# Mutations in a nanobody designed against a MarR family regulator

The target was a MarR family winged helix-turn-helix transcriptional regulator from *Ligilactobacillus agilis*.

Target sequence: MENFGRLLKLANNSLSKEMNDFASQYGLTGVQMSTLDLLAKSGGILEQSLIEQEFNIKRSTTTVMLQRMEAKQLVERLEAKDDKRKKLVKLLPKAQELVGPAQTYINDSEQKLRANFSQEELAAAKKVLTYLWKGGM

Starting nanobody, numbered sequentially: QVQLVESGGGLVQAGGSLRLSCGASGTTSGIYLMGWYRQASGKQRELVASIWGGGITDYADSVKGRFTISRDNAKNTVYLQMNSLKPEDTAVYYCKAGVVEGRLAVSYWGQGTQVTVSS

All structures and effects on binding described here were computed, not measured.

## Round 1: W52I and G54L

Swapping in W52I and G54L left the nanobody a weaker predicted binder. In CDR2, W52 had rested against target I45, L46, E47, L50 and L88, while G54 had grazed target K41, S42 and G43. The variant could not be placed reliably. Loss of the broad ring, crowding at position 54, or both may have been responsible, and the starting design remained the current lead.

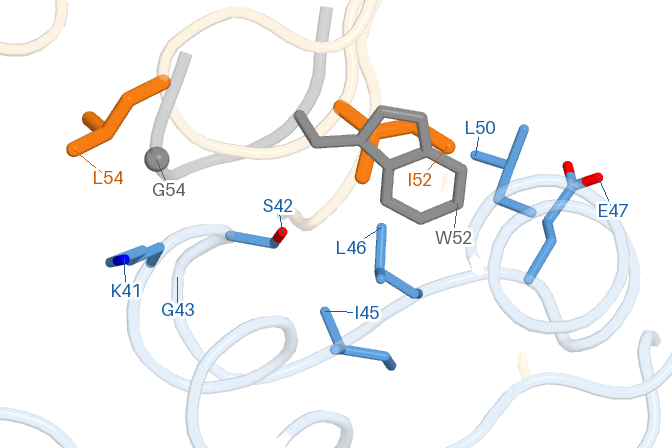
W52I and G54L near target S42, I45, L46 and L50, with old side chains gray, new ones orange and target residues blue. Here and below, any dashes link polar atoms that lie close in one sampled model; the text follows the consensus of the predictions, so the two can differ.

## Round 2: W52Y

W52Y was assessed as a predicted gain. Tyrosine kept the contacts with target I45, L46 and L50, gave up L88 and reached S42. It also formed a hydrogen bond to the backbone of target E47 in place of simple packing. A ring with a polar tip appeared to suit this hydrophobic patch with polar edges, and W52Y was carried forward.

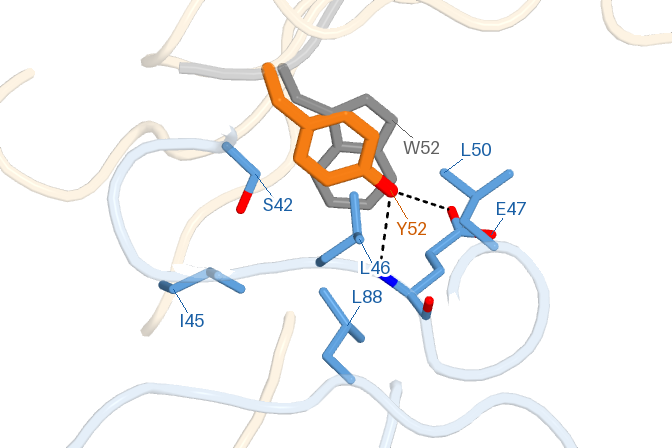
W52Y with target S42, I45, L46, E47, L50 and L88.

## Round 3: Y52I and K96D

The binding outlook for Y52I with K96D was strongly negative, and no dependable complex emerged. Binder K96, in CDR3, had lain near target K86, so aspartate could in principle have relieved a repulsion. Any such benefit may have been masked by losing the ring and hydrogen bond of Y52. Neither mutation was kept.

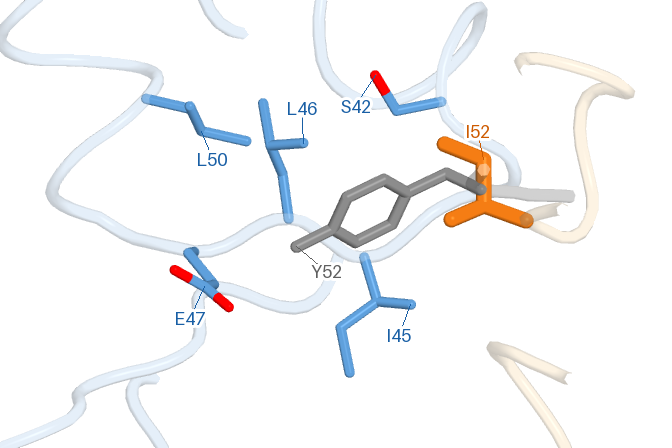
Y52I with target S42, I45, L46, E47 and L50.

## Round 4: L104F

The L104F variant's predicted grip was about as tight as before. In CDR3, leucine had touched target E79, and phenylalanine reached K81 as well. Extra hydrophobic bulk probably offered little beside these charged residues, and the current lead retained L104.

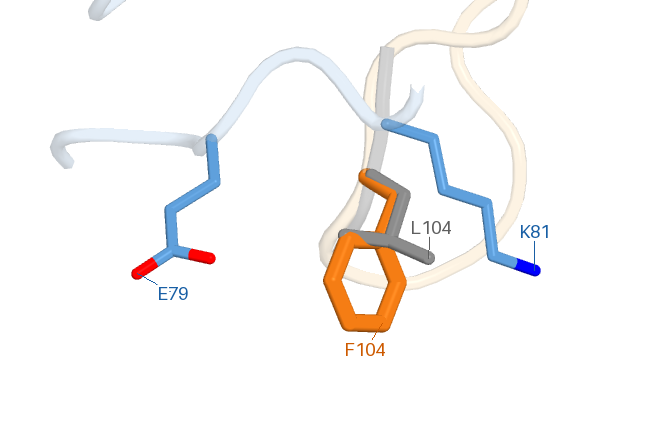
L104F beside target E79 and K81.

## Round 5: Y32L

The model suggested that Y32L severely hindered recognition of the target. Y32, in CDR1, had lain against I45 and L88 on the target's strands, and with leucine the binding mode became uncertain. Since leucine is also hydrophobic, the reach or flat shape of the ring seemed to matter. Y32 was retained.

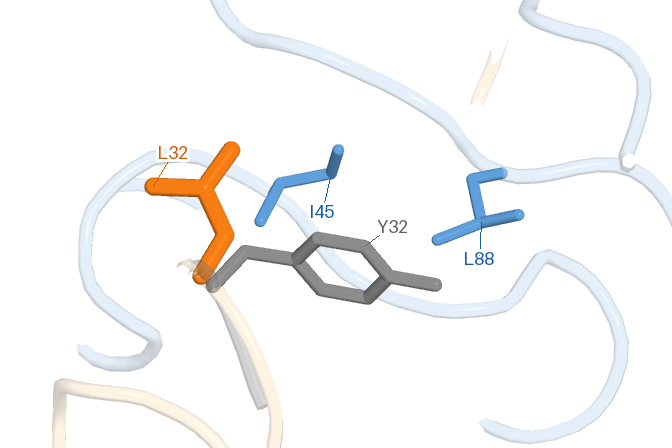
Y32L with target I45 and L88.

## Round 6: D58Y

When D58Y was modeled, the complex was stabilized. This CDR2 aspartate had placed a charge against target L50, whereas tyrosine covered both L46 and L50. The better hydrophobic match plausibly outweighed the loss of the hydrogen bond from binder Y52 to the target E47 backbone. D58Y joined the current lead.

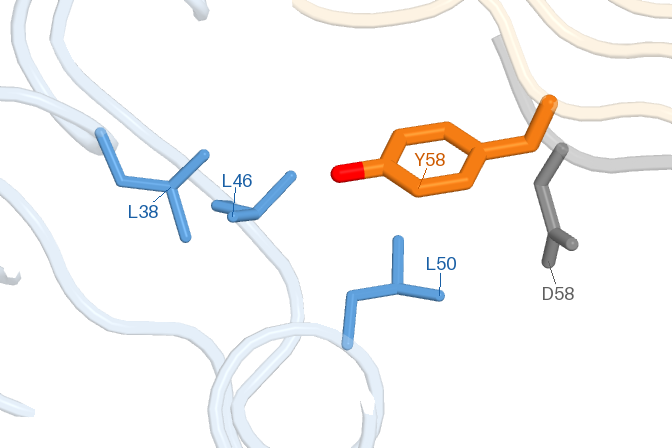
D58Y with target L38, L46 and L50.

## Round 7: G30N, G53S, Y58D and R103G

Introducing G30N, G53S, Y58D and R103G left an about equally good predicted binder. Position 30, in CDR1, made no lasting contact in either form. S53, in CDR2, lost the backbone hydrogen bond that glycine had made with target S42, D58 only brushed target L50, and G103, in CDR3, gave up the salt bridge to target E76.

In exchange, binder Y52 regained its bond to the E47 backbone, and framework K64 was no longer close to the like charge of target K134. These changes may have offset one another, but their shares could not be separated. The current lead was unchanged.

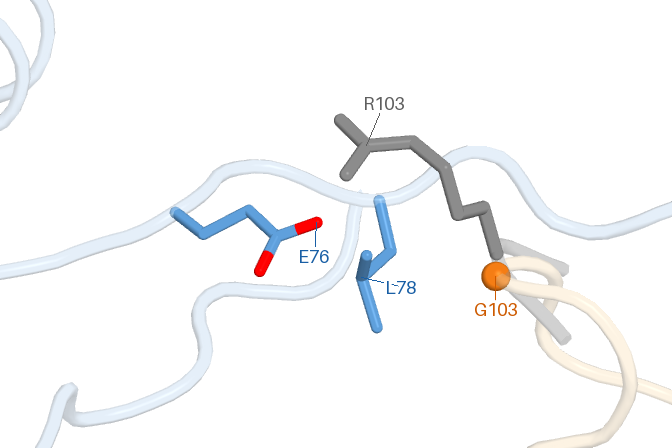
R103G with target E76 and L78.

## Round 8: L104E

L104E was judged neutral for predicted binding. Leucine in the current lead touched target E79 and K81, while glutamate touched only K81 and formed no salt bridge. Together with L104F, this suggested a tolerant position. The mutation was not adopted in this round.

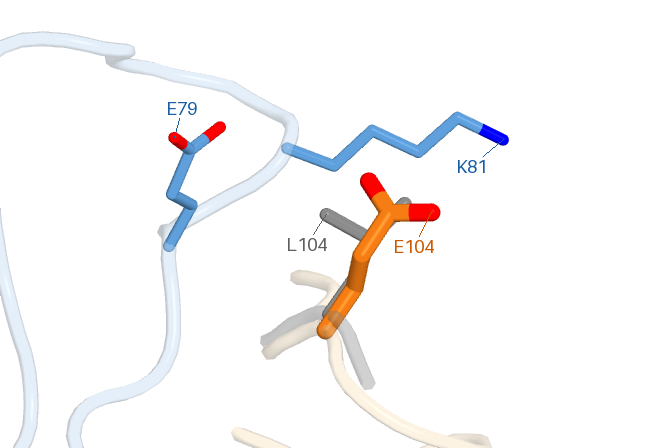
L104E beside target E79 and K81.

## Round 9: Y52G and G54A

For Y52G with G54A, the predicted effect on binding was sharply negative. Y52 had covered target S42, I45, L46 and L50, and the G54 backbone had bonded to that of S42. The variant had no reliable placement. Removing the whole ring seemed a likelier cause than adding a methyl group, although the two were not separated, and both were discarded.

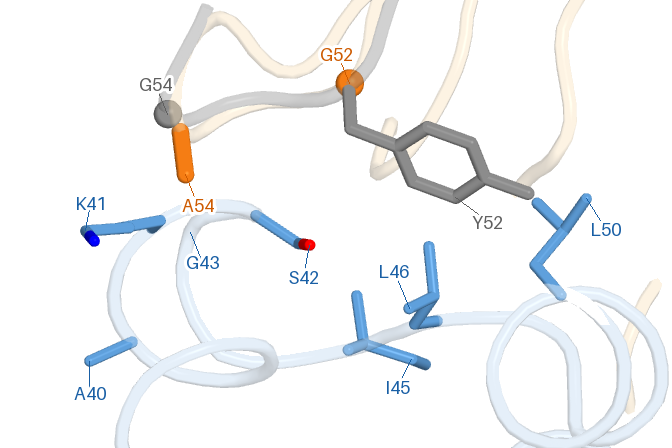
Y52G and G54A laid onto the earlier design's pose, near target S42, I45, L46 and L50.

## Round 10: G53S and I56L

With G53S and I56L, the modeled grip was tighter than before. S53 here preserved the backbone hydrogen bond to target S42. Leucine at CDR2 position 56 touched target K41 as well as S42, and binder V100 gained contact with target I45. The pair may have seated CDR2 more closely against the end of the target helix. Both were carried forward, with neither individually credited.

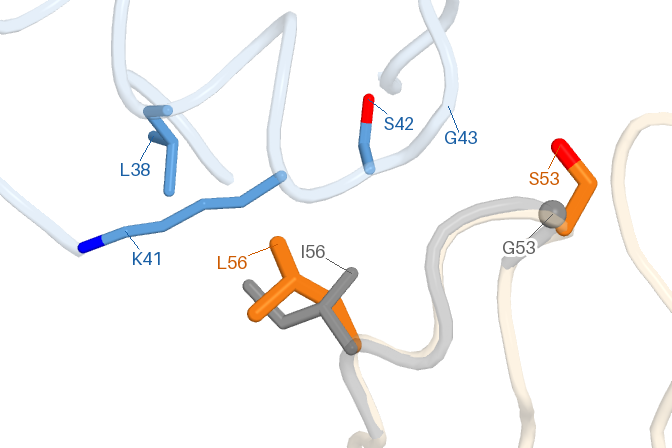
I56L and G53S with target L38, K41, S42 and G43.

## Round 11: L33M, G54A, L104E and V106Q

Modeling indicated that L33M, G54A, L104E and V106Q together enhanced recognition. A54 maintained the backbone bond to target S42. The other three positions loosened their contacts: M33, in CDR1, lost a marginal one with target E47, while E104 and Q106, in CDR3, only skimmed target K81, with Q106 also grazing D82.

Elsewhere, binder Y32 and Y52 both gained hydrogen bonds to target E47. Y52 also settled against E47 while leaving I45, and Y58 left target L46. The benefit may therefore have been indirect, through repositioning of the tyrosines. All four mutations entered the current lead.

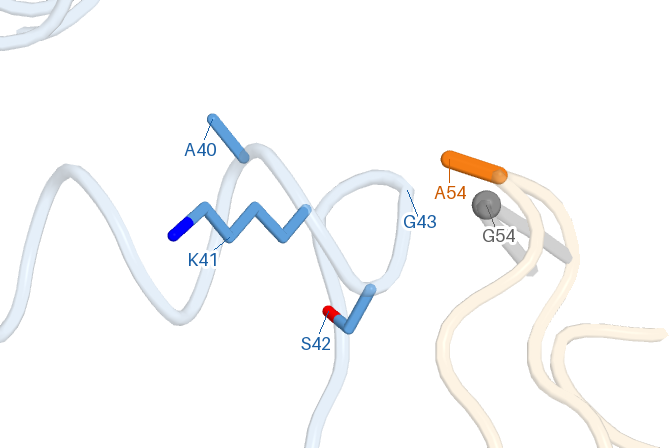
G54A with target A40, K41, S42 and G43.

## Round 12: Y52V, L56N, Y58Q and S107K

Modeling Y52V, L56N, Y58Q and S107K together greatly destabilized the complex, leaving no trustworthy arrangement. The set removed both CDR2 rings from target L50 and made the residue against target S42 polar. It also replaced CDR3 S107, which had hydrogen-bonded to target D82 through both side chain and backbone. No single cause could be assigned, and none of the four was kept.

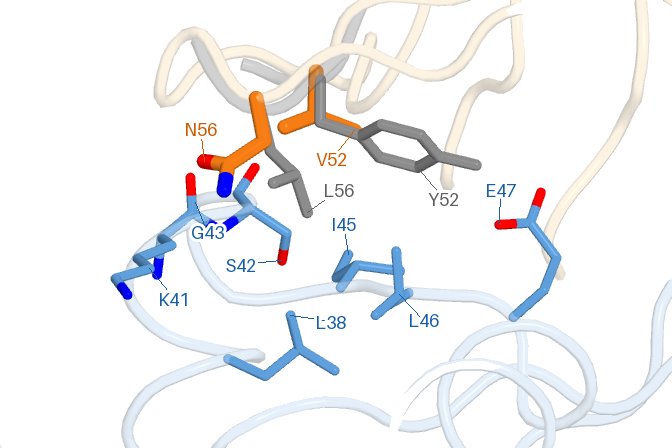
Y52V and L56N laid onto the earlier design's pose, near target K41, S42, L46 and E47.

## Round 13: G102D

Swapping in G102D left predicted binding essentially unchanged. This CDR3 glycine had only marginally approached target L78 and K90, and aspartate made no persistent contact. The new charge apparently found no partner, and G102 stayed.

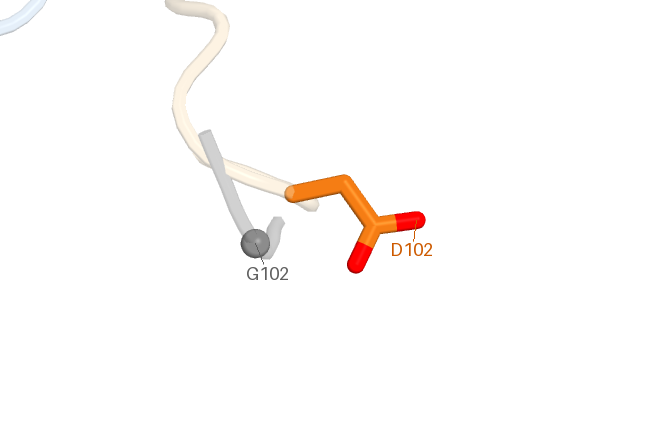
G102D, with no target residue close enough to be drawn.

## Round 14: L56V

L56V was assessed as a large predicted loss. Valine still touched target S42 and added K41, and binder Y58 regained target L46. However, the hydrogen bonds from binder Y32 to target E47 and from binder A54 to target S42 disappeared, as did the packing of Y52 against E47.

The shorter side chain may have shifted CDR2. Branching near the backbone was an insufficient explanation, since earlier leads had carried isoleucine here. L56 was retained.

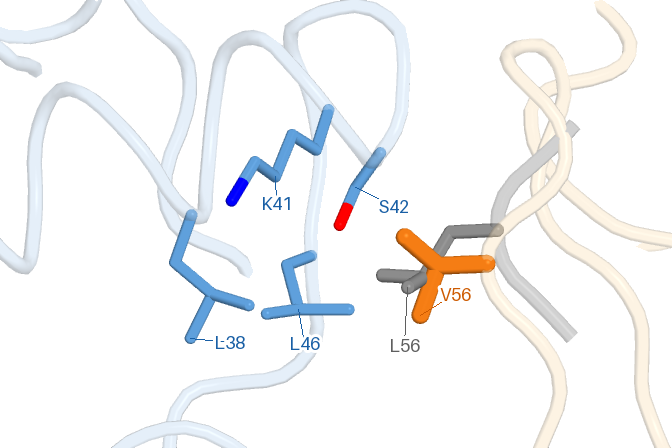
L56V with target L38, K41, S42 and L46.

## Round 15: Y32F

The binding outlook for Y32F was roughly neutral. Phenylalanine preserved the contacts with target I45 and L88 but lost the hydrogen bond to E47. Meanwhile, binder L56 gained a backbone bond to target K41, and Y58 reached target L46. Set beside Y32L, this suggested that the ring mattered more than the hydroxyl. The current lead kept Y32.

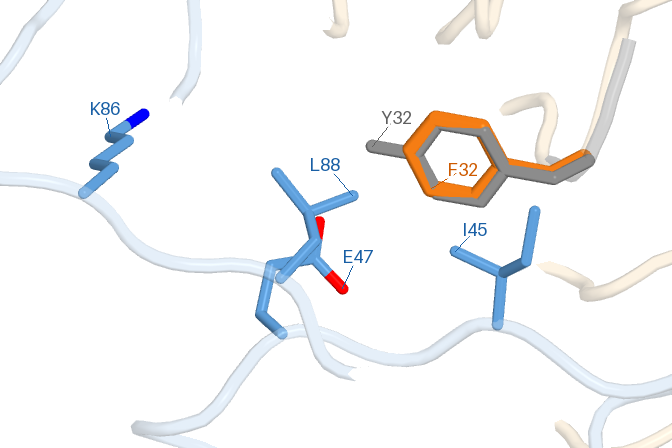
Y32F with target I45, E47, K86 and L88.

## Final design and target preferences

The best design came from round 11 and carried L33M, W52Y, G53S, G54A, I56L, D58Y, L104E and V106Q. Its interface was modeled with confidence, and its predicted binding was far better than that of the starting nanobody.

Final sequence: QVQLVESGGGLVQAGGSLRLSCGASGTTSGIYMMGWYRQASGKQRELVASIYSAGLTYYADSVKGRFTISRDNAKNTVYLQMNSLKPEDTAVYYCKAGVVEGREAQSYWGQGTQVTVSS

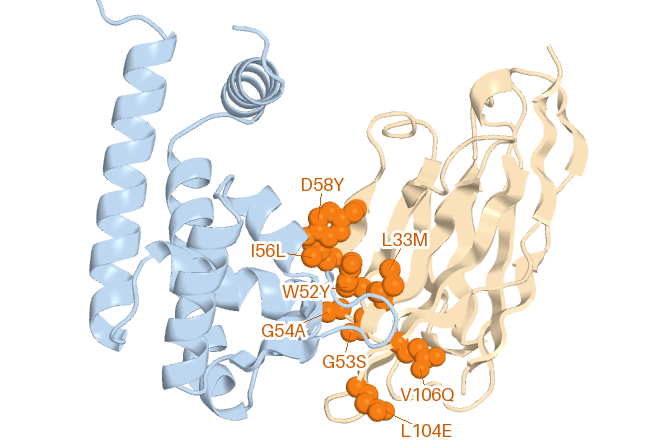
The final complex, with the target pale blue, the binder pale orange and side chains that differ from the start shown as orange spheres.

The predictions favored aromatic residues over the target's hydrophobic patch: tyrosine or phenylalanine at binder position 32 against target I45 and L88, and tyrosine at 52 against L46, E47 and L50. Tyrosine at 58 helped beside L50, although one combination did as well without it. Around target S42, they favored small residues at binder positions 53 and 54 that preserved backbone hydrogen bonds, with leucine at 56.

In CDR3, binder V100 covered target I45 and L78, R103 paired with E76, the A105 backbone bonded to K81, and S107 bonded to D82, though none was tested alone. Binder positions 102 and 104 tolerated the substitutions tried. The predictions argued against leucine at 32, valine at 56 and nonaromatic residues at 52, the last seen only alongside other mutations.